Shaping a minibinder for a Frisingicoccus zinc ribbon protein

A tryptophan, large, flat and aromatic, stands on a helix of this zinc ribbon protein from Frisingicoccus. With neighbouring glutamates and a loop rich in phenylalanine and glycine, it marks the site for an 86-residue minibinder. All structures and binding effects here come from prediction, and none from laboratory measurement.

Target, possibly one domain of the protein: MALRLCKKCRKTVLSKAVQCPYCGNPMEQHEEEIICKINNVDYDFTEIYKKMMAIDKNNLEWSHSEEMLEIIWEVYDLTQVRGTSSFCIEAVETGMLPSEYNAMTVEEWNEQVKKSTQNHVIIKCPYCGSIDVKKIFFGGFAQKQWHCKKCRSDF

Starting binder: GKMDEARRVAKKYLPSSVTDEQVDELVDNNVGITRRLLEQRPEYSDARMVRTLVRHLQLIFIDKGLDVSYEDTEKIAKALLAAAKA

Computed backbone of the complex, before any changes:
């Protein structure tokens, strides 16, 4: 059951309500609230999502545009997690925000690589299964830090 | 040339843990992006482009756990812009 606040009385009402059952305030046409859980903390992305959907994807280099950088910095300022560039870019590309996102820190990534070396765990391309992969360090904003040399995908 | 100068500047201001291959990767990728932005965004002044590059680079450094000051990032950004315009 989805809930939202009445703007006048601040009581929680059904998101479908056309009128607040407590104070009678006409509820504006319900706007979909976009909530993302990032590293187990809920964030209201409703206004950020609107900015994301306003990005003109027909503009070449849209992902490096000033408008996109403003969105990415806003998300970083809000969440204080790393890897928000790839999160935002993927959201613009797909038109969708996930309900949950677990950002991997640089420390967590380095620990995963160390464990794979120590325990003979091999990093495999999730698309073709090849172990012929290399770590890319400055390849972009994405949390994608591996390049598959066989199928040339990044993950 | 200007690409070599950008590599020297980046190597100077990046932490010593960054390899020469990684410096080349950073410079090559970001000069390429800058050139395309200059072509696509003729209204961007040099100052606007530098500010955009600094903000872009700062996000990269945050994601990689690299401690690079805003001032040092700006020096790298100016070198990247100079290389992109060469």
């Amino acid at each position: 059951m989805a809930l939202r606040l009445c703007k006048k009385c601040r009581k929680t009402v059904l998101s479908k309500a056309v009128q607040c059952p407590y104070c009678g305030n006409p509820m504006e046409q319900h706007e979909e609230e976009i909530i993302c859980k990032i590293n187990n903390v809920d964030y209201d992305f409703t206004e950020i999502y609107k900015k994301m959907m306003a990005i003109d994807k027909n503009n070449l280099e849209w992902s490096h545009s000033e408008e996109m950088l403003e969105i990415i910095w806003e998300v970083y300022d809000l969440t204080q997690v790393r890897g928000t560039s790839s999160f935002c870019i993927e959201a613009v590309e797909t038109g969708m925000l996930p309900s949950e996102y677990n950002a991997m820190t640089v420390e967590e990534w380095n620990e995963q690589v160390k464990k794979s070396t120590q325990n003979h765990v091999i990093i495999k391309c999730p698309y073709c299964g090849s172990i012929d992969v290399k770590k890319i360090f400055f390849g972009g904003f994405a949390q994608k830090q591996w390049h598959c040399k066989k199928c040339r995908s990044d993950f | 040339g200007k690409m070599d100068e950008a590599r020297r500047v980046a190597k100077k201001y990046l932490p010593s843990s960054v390899t020469d291959e990684q410096v080349d990767e950073l410079v090559d990728n970001n000069v390429g992006i800058t050139r395309r932005l200059l072509e696509q965004r003729p209204e961007y002044s040099d100052a606007r482009m530098v500010r955009t590059l600094v903000r872009h680079l700062q996000l990269i450094f945050i994601d990689k756990g690299l401690d690079v000051s805003y001032e040092d990032t700006e020096k790298i950004a100016k070198a990247l812009l100079a290389a992109a315009k060469a």

Every swap is in the binder. Each mutant is built on and compared with the running best, which changes only where stated.

1. Q: What does I60->L do in helix 3, where isoleucine rests against target F138? A: Predicted affinity is about unchanged. Leucine keeps the contact, suggesting that either hydrophobic shape fits.

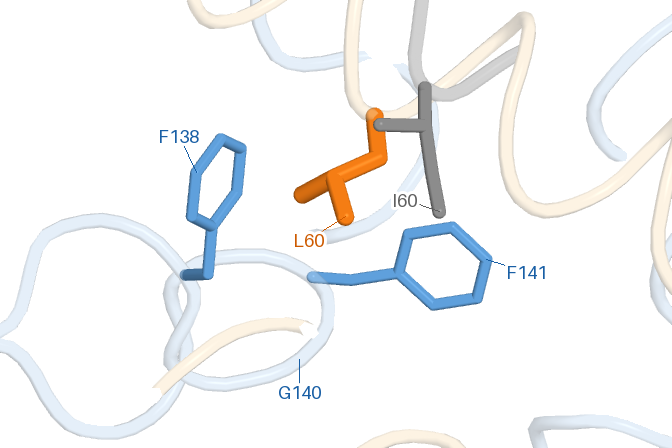
I60->L beside target F138 and F141, with the old side chain gray, the new one orange and target residues blue. Here and below, any dashes link polar atoms that lie close in one sampled model; the text goes by what most predictions agree on, which may be fewer bonds.

2. Q: Q22 in helix 2 touches target F137 and F138, and L59 in helix 3 touches target I72 and W73. How do Q22->V and L59->I fare? A: Predicted affinity decreases sharply, and the binder cannot be placed reliably. Both new side chains branch near the backbone, which may spoil packing, but their effects are not separated.

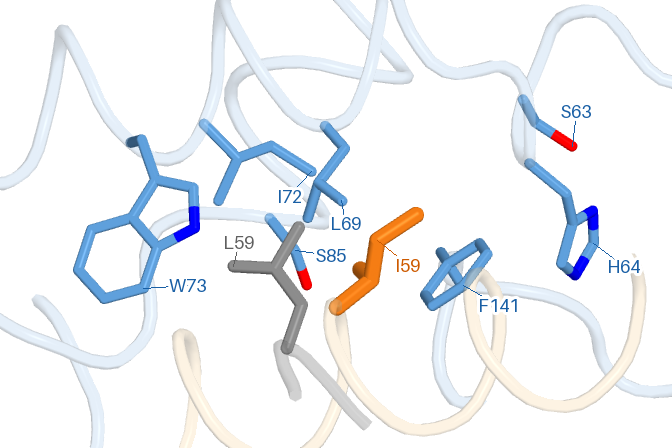
L59->I near target L69, I72 and W73.

3. Q: What if L59->I, against target I72 and W73, accompanies I60->L, against target F138? A: The mutant is inferior by the score, with an uncertain binding position. Since I60->L alone is neutral, L59->I is the likelier cause, perhaps because this spot needs leucine's shape.

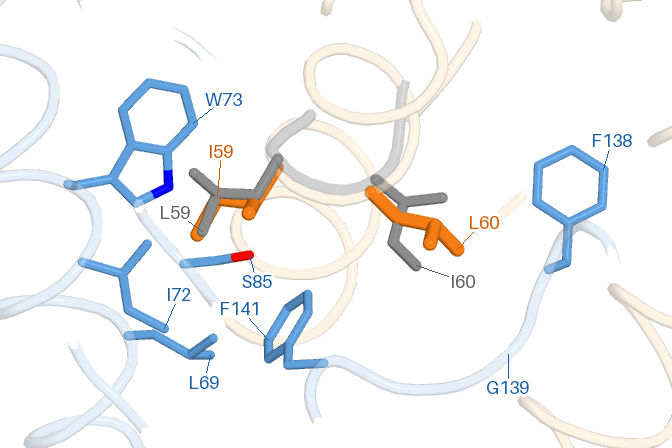
L59->I and I60->L near target I72, W73 and F138.

4. Q: R48 in helix 3 forms a salt bridge with target E66. What follows from R48->F? A: It is expected to hurt badly, and no dependable arrangement emerges. Phenylalanine cannot pair with a carboxylate, so the lost charge is a likely reason.

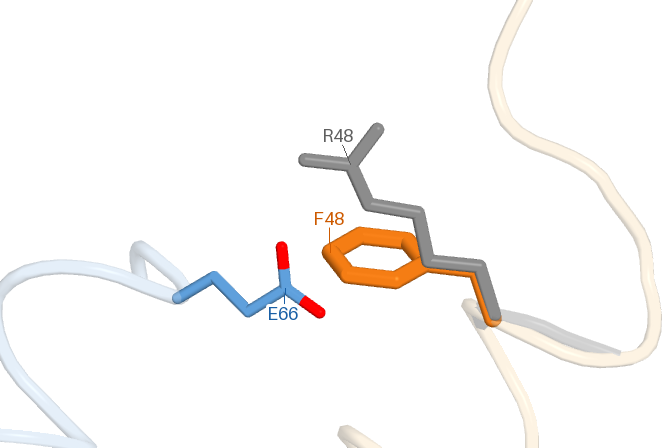
R48->F near target E66.

5. Q: How does L26->W fare in helix 2, where leucine meets target F138? A: Predicted affinity decreases, and the docking becomes uncertain. Tryptophan may be too bulky for this space.

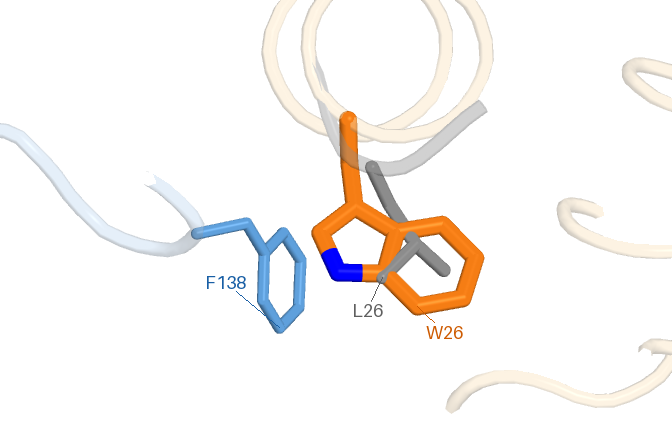
L26->W near target F138.

6. Q: Loop residue R41 grazes target N59 and E67, while R55 in helix 3 pairs with target E70 and lies against W73. What about R41->E with R55->H? A: The pair is expected to hurt. E41 has no stable contact, and H55 retains only a backbone hydrogen bond to target W73. Lost packing, or added negative charge near an acidic surface, could be responsible.

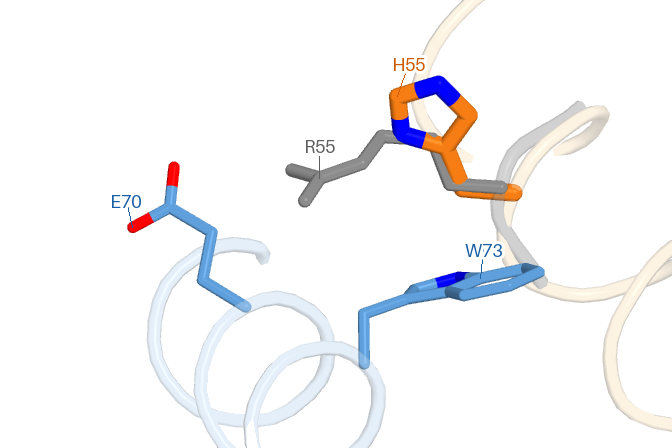
R55->H near target E70 and W73.

7. Q: E25 in helix 2 hydrogen-bonds to the backbone of target F137 and F138, and R51 in helix 3 pairs with target E66. What do E25->R and R51->Q do? A: The mutant is far inferior by the score and has no trustworthy placement. Arginine cannot accept hydrogen bonds as glutamate does, and glutamine forms no salt bridge, so either swap might contribute.

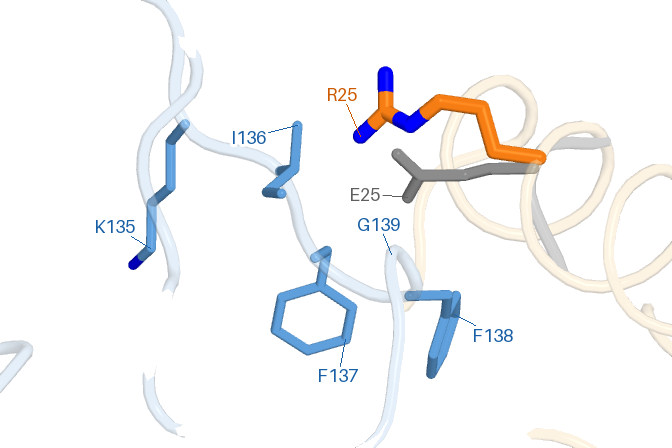
E25->R near target K135, F137 and F138.

8. Q: In helix 3, L59 meets target I72 and W73, while K64 touches target F137 and hydrogen-bonds to its backbone. What comes of L59->F with K64->D? A: Predicted affinity decreases steeply, leaving the complex poorly defined. The ring may crowd the target helix, and aspartate lacks lysine's reach and hydrogen-bond donor.

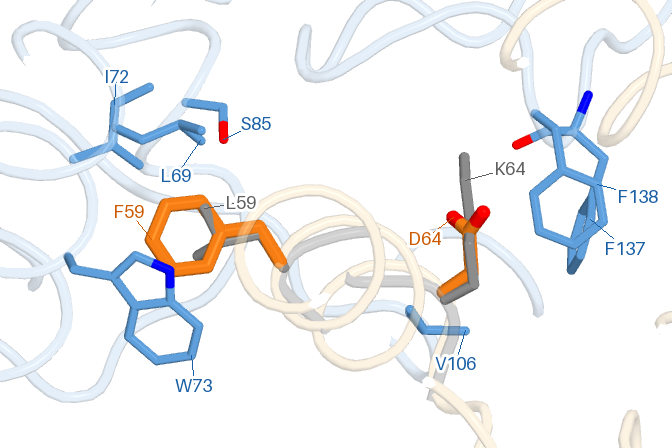
L59->F and K64->D near target I72, W73 and F137.

9. Q: And L59->F, facing target I72 and W73, with L26->V, facing target F138? A: This is expected to hurt greatly, and the binder's position is unresolved. Valine may leave a gap. Every mutant altering L59 loses ground, hinting at a tight fit, although none alters it alone.

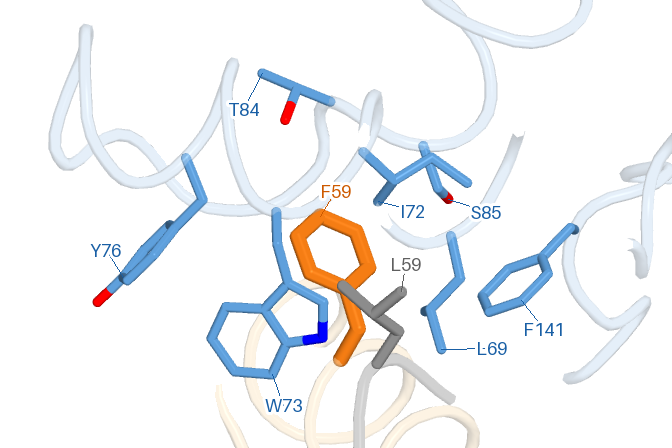
L59->F near target I72, W73 and Y76.

10. Q: What does R41->Y do to the loop that brushes target N59 and E67? A: The score hardly moves. Tyrosine settles against target N59 and S65, but binder D63 loses its hydrogen bond to target G83, so gains and losses may cancel.

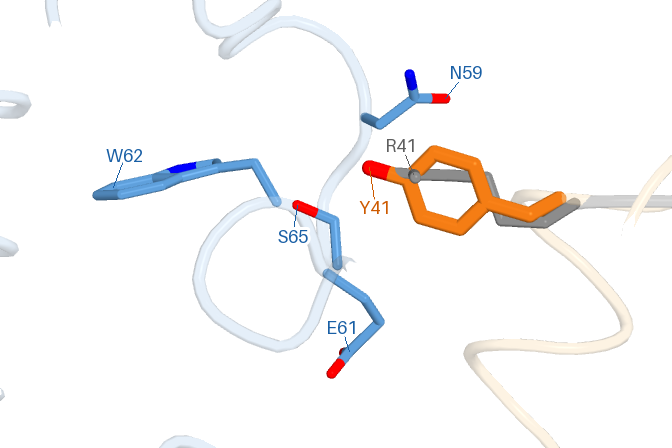
R41->Y near target N59 and S65.

11. Q: Loop residue S17 has no lasting target contact, and Q40 in helix 2 touches target L60. How do S17->Y and Q40->A fare? A: Predicted affinity increases, making this the running best. Y17 also lacks stable contacts, while A40 meets target L60 and E61, and binder R41 hydrogen-bonds to the backbone of target L60. Alanine may allow a closer approach, though neither swap is isolated. Elsewhere, some packing on target F137 and F138 disappears.

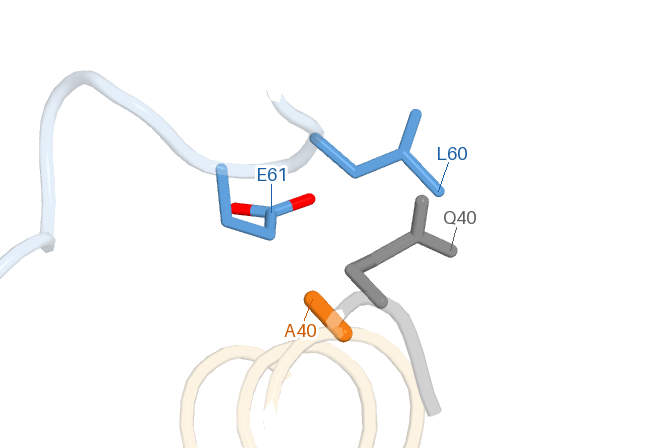
Q40->A near target L60 and E61.

12. Q: E25 now only skims target F138, and Q58 in helix 3 lies against target W73. What about E25->D with Q58->I? A: The mutant is inferior by the score. D25 grazes target F137 and F138, and I58 still meets W73. These similar contacts do not explain the decline.

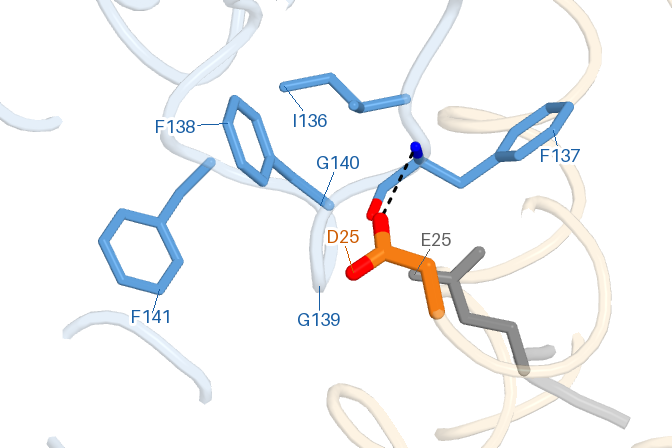
E25->D near target F137 and F138.

13. Q: In helix 2, Q22 now lacks stable contacts and I33 touches target H64. What do Q22->D and I33->Y bring? A: Predicted affinity decreases. D22 reaches target F137 and F138, and Y33 adds a hydrogen bond to the backbone of target H64. However, the binder shifts and its L37 loses H64, so the larger ring may disturb the seating.

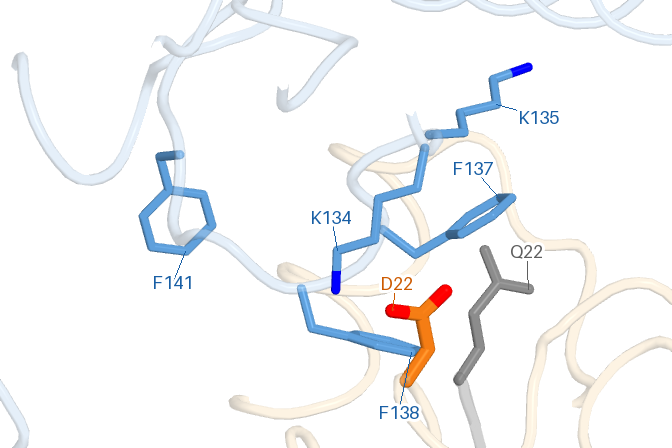
Q22->D near target F137 and F138.

14. Q: N29 in helix 2 makes slight contact with target G140. What does the longer amide of N29->Q do? A: The mutant is level by the score. Q29 hydrogen-bonds to the backbone of target F138 and G140, perhaps merely replacing bonds to water.

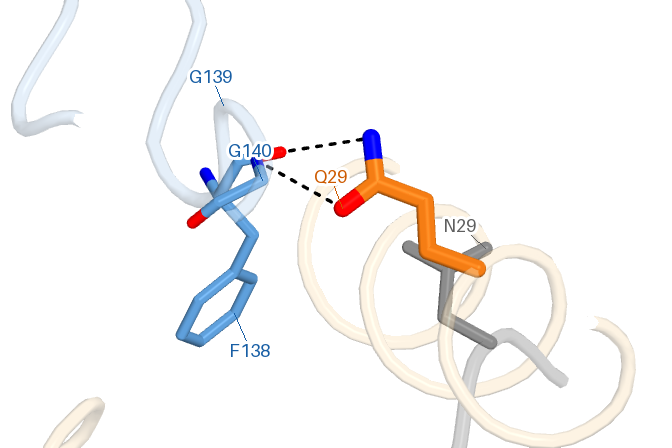
N29->Q near target F138 and G140.

15. Q: What about N29->R, beside target G140, with T52->V, where the helix 3 threonine hydrogen-bonds to target E66? A: Predicted affinity holds roughly steady. R29 forms a salt bridge with target D154, and V52 nestles against target E66 and L69. These gains may just offset the lost hydroxyl bond.

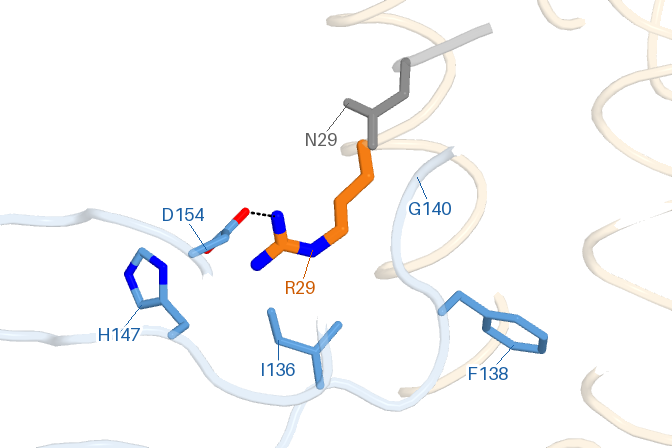
N29->R near target G140 and D154.

16. Q: Loop residue V18 no longer contacts the target consistently. What follows from V18->E? A: It is expected to help and becomes the running best. E18 shows no stable contact either, so contacts do not explain the gain. Glutamate may suit a water-facing position better.

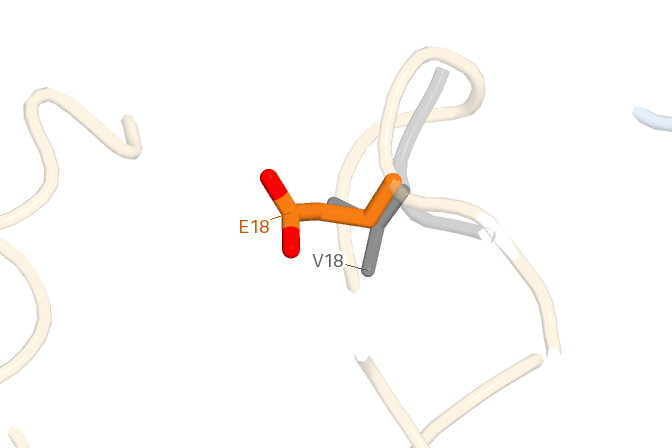
V18->E, with no target residue close enough to draw.

17. Q: K12 in helix 1 has no steady partner, and R51 now only grazes target E66. How do K12->I and R51->F fare? A: Predicted affinity is essentially the same. I12 makes a backbone hydrogen bond with target K149, and F51 has no lasting contact. The charge at binder position 51 seems dispensable in this design.

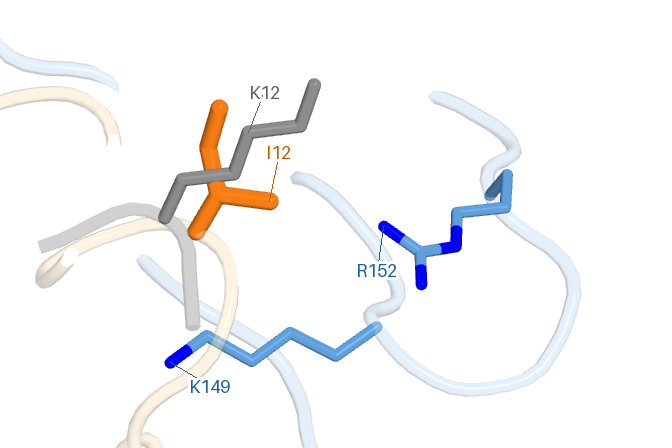
K12->I near target K149 and R152.

18. Q: In helix 3, R55 pairs with target E70 and lies against W73, while H56 touches target L69. What do R55->M and H56->M do? A: The mutant is superior by the score and becomes the running best. M55 packs against target L69, E70 and W73, keeping the backbone hydrogen bond to W73. M56 meets target H64, L69 and F141, and binder L59 and I60 also reach F141. Flexible, nonpolar methionines probably fill this hydrophobic patch well enough to outweigh the lost salt bridge, though the credit cannot be divided.

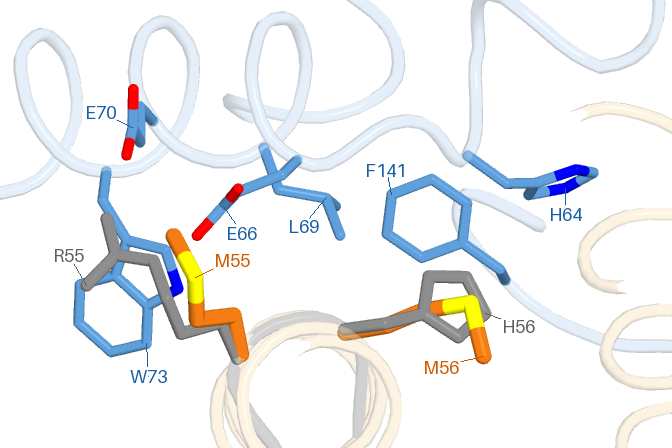
R55->M and H56->M near target H64, L69, W73 and F141.

The overall best is mutant 18, carrying S17->Y, V18->E, Q40->A, R55->M and H56->M. It is far superior to the start by the score, and its interface is confidently predicted. In this final model, binder E18 also forms a salt bridge with target K135.

Final binder: GKMDEARRVAKKYLPSYETDEQVDELVDNNVGITRRLLEARPEYSDARMVRTLVMMLQLIFIDKGLDVSYEDTEKIAKALLAAAKA

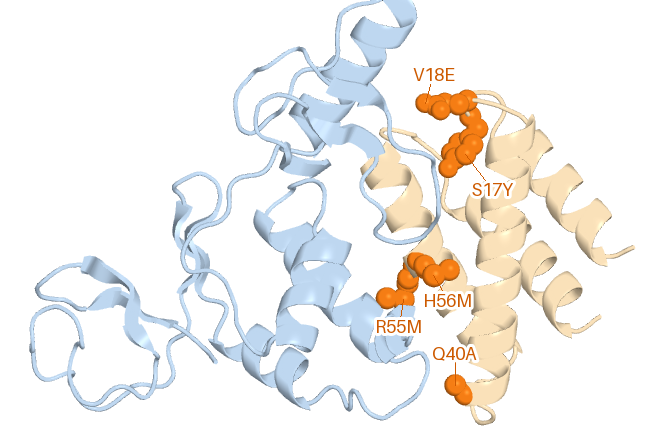
The final complex, with the target pale blue, the binder pale orange and the changed side chains as orange spheres.

For this target, the predictions favor a hydrophobic face on binder helix 3, covering target L69, I72, W73 and F141. That means methionines together at binder positions 55 and 56, leucine at 59 and an aliphatic residue at 60, with I62 against target W73 and Y76. Around this core, they favor binder R48 opposite target E66, and retain R36 opposite target E61 and I33 and L37 against target H64. Small A40 beside target L60, introduced with Y17, is also favored, as is glutamate at binder position 18.

The predictions discourage phenylalanine at binder position 48 and tryptophan at 26. On evidence from paired swaps, they also discourage replacing L59 or E25. Extra contacts from binder positions 29 and 41 bring no clear predicted gain.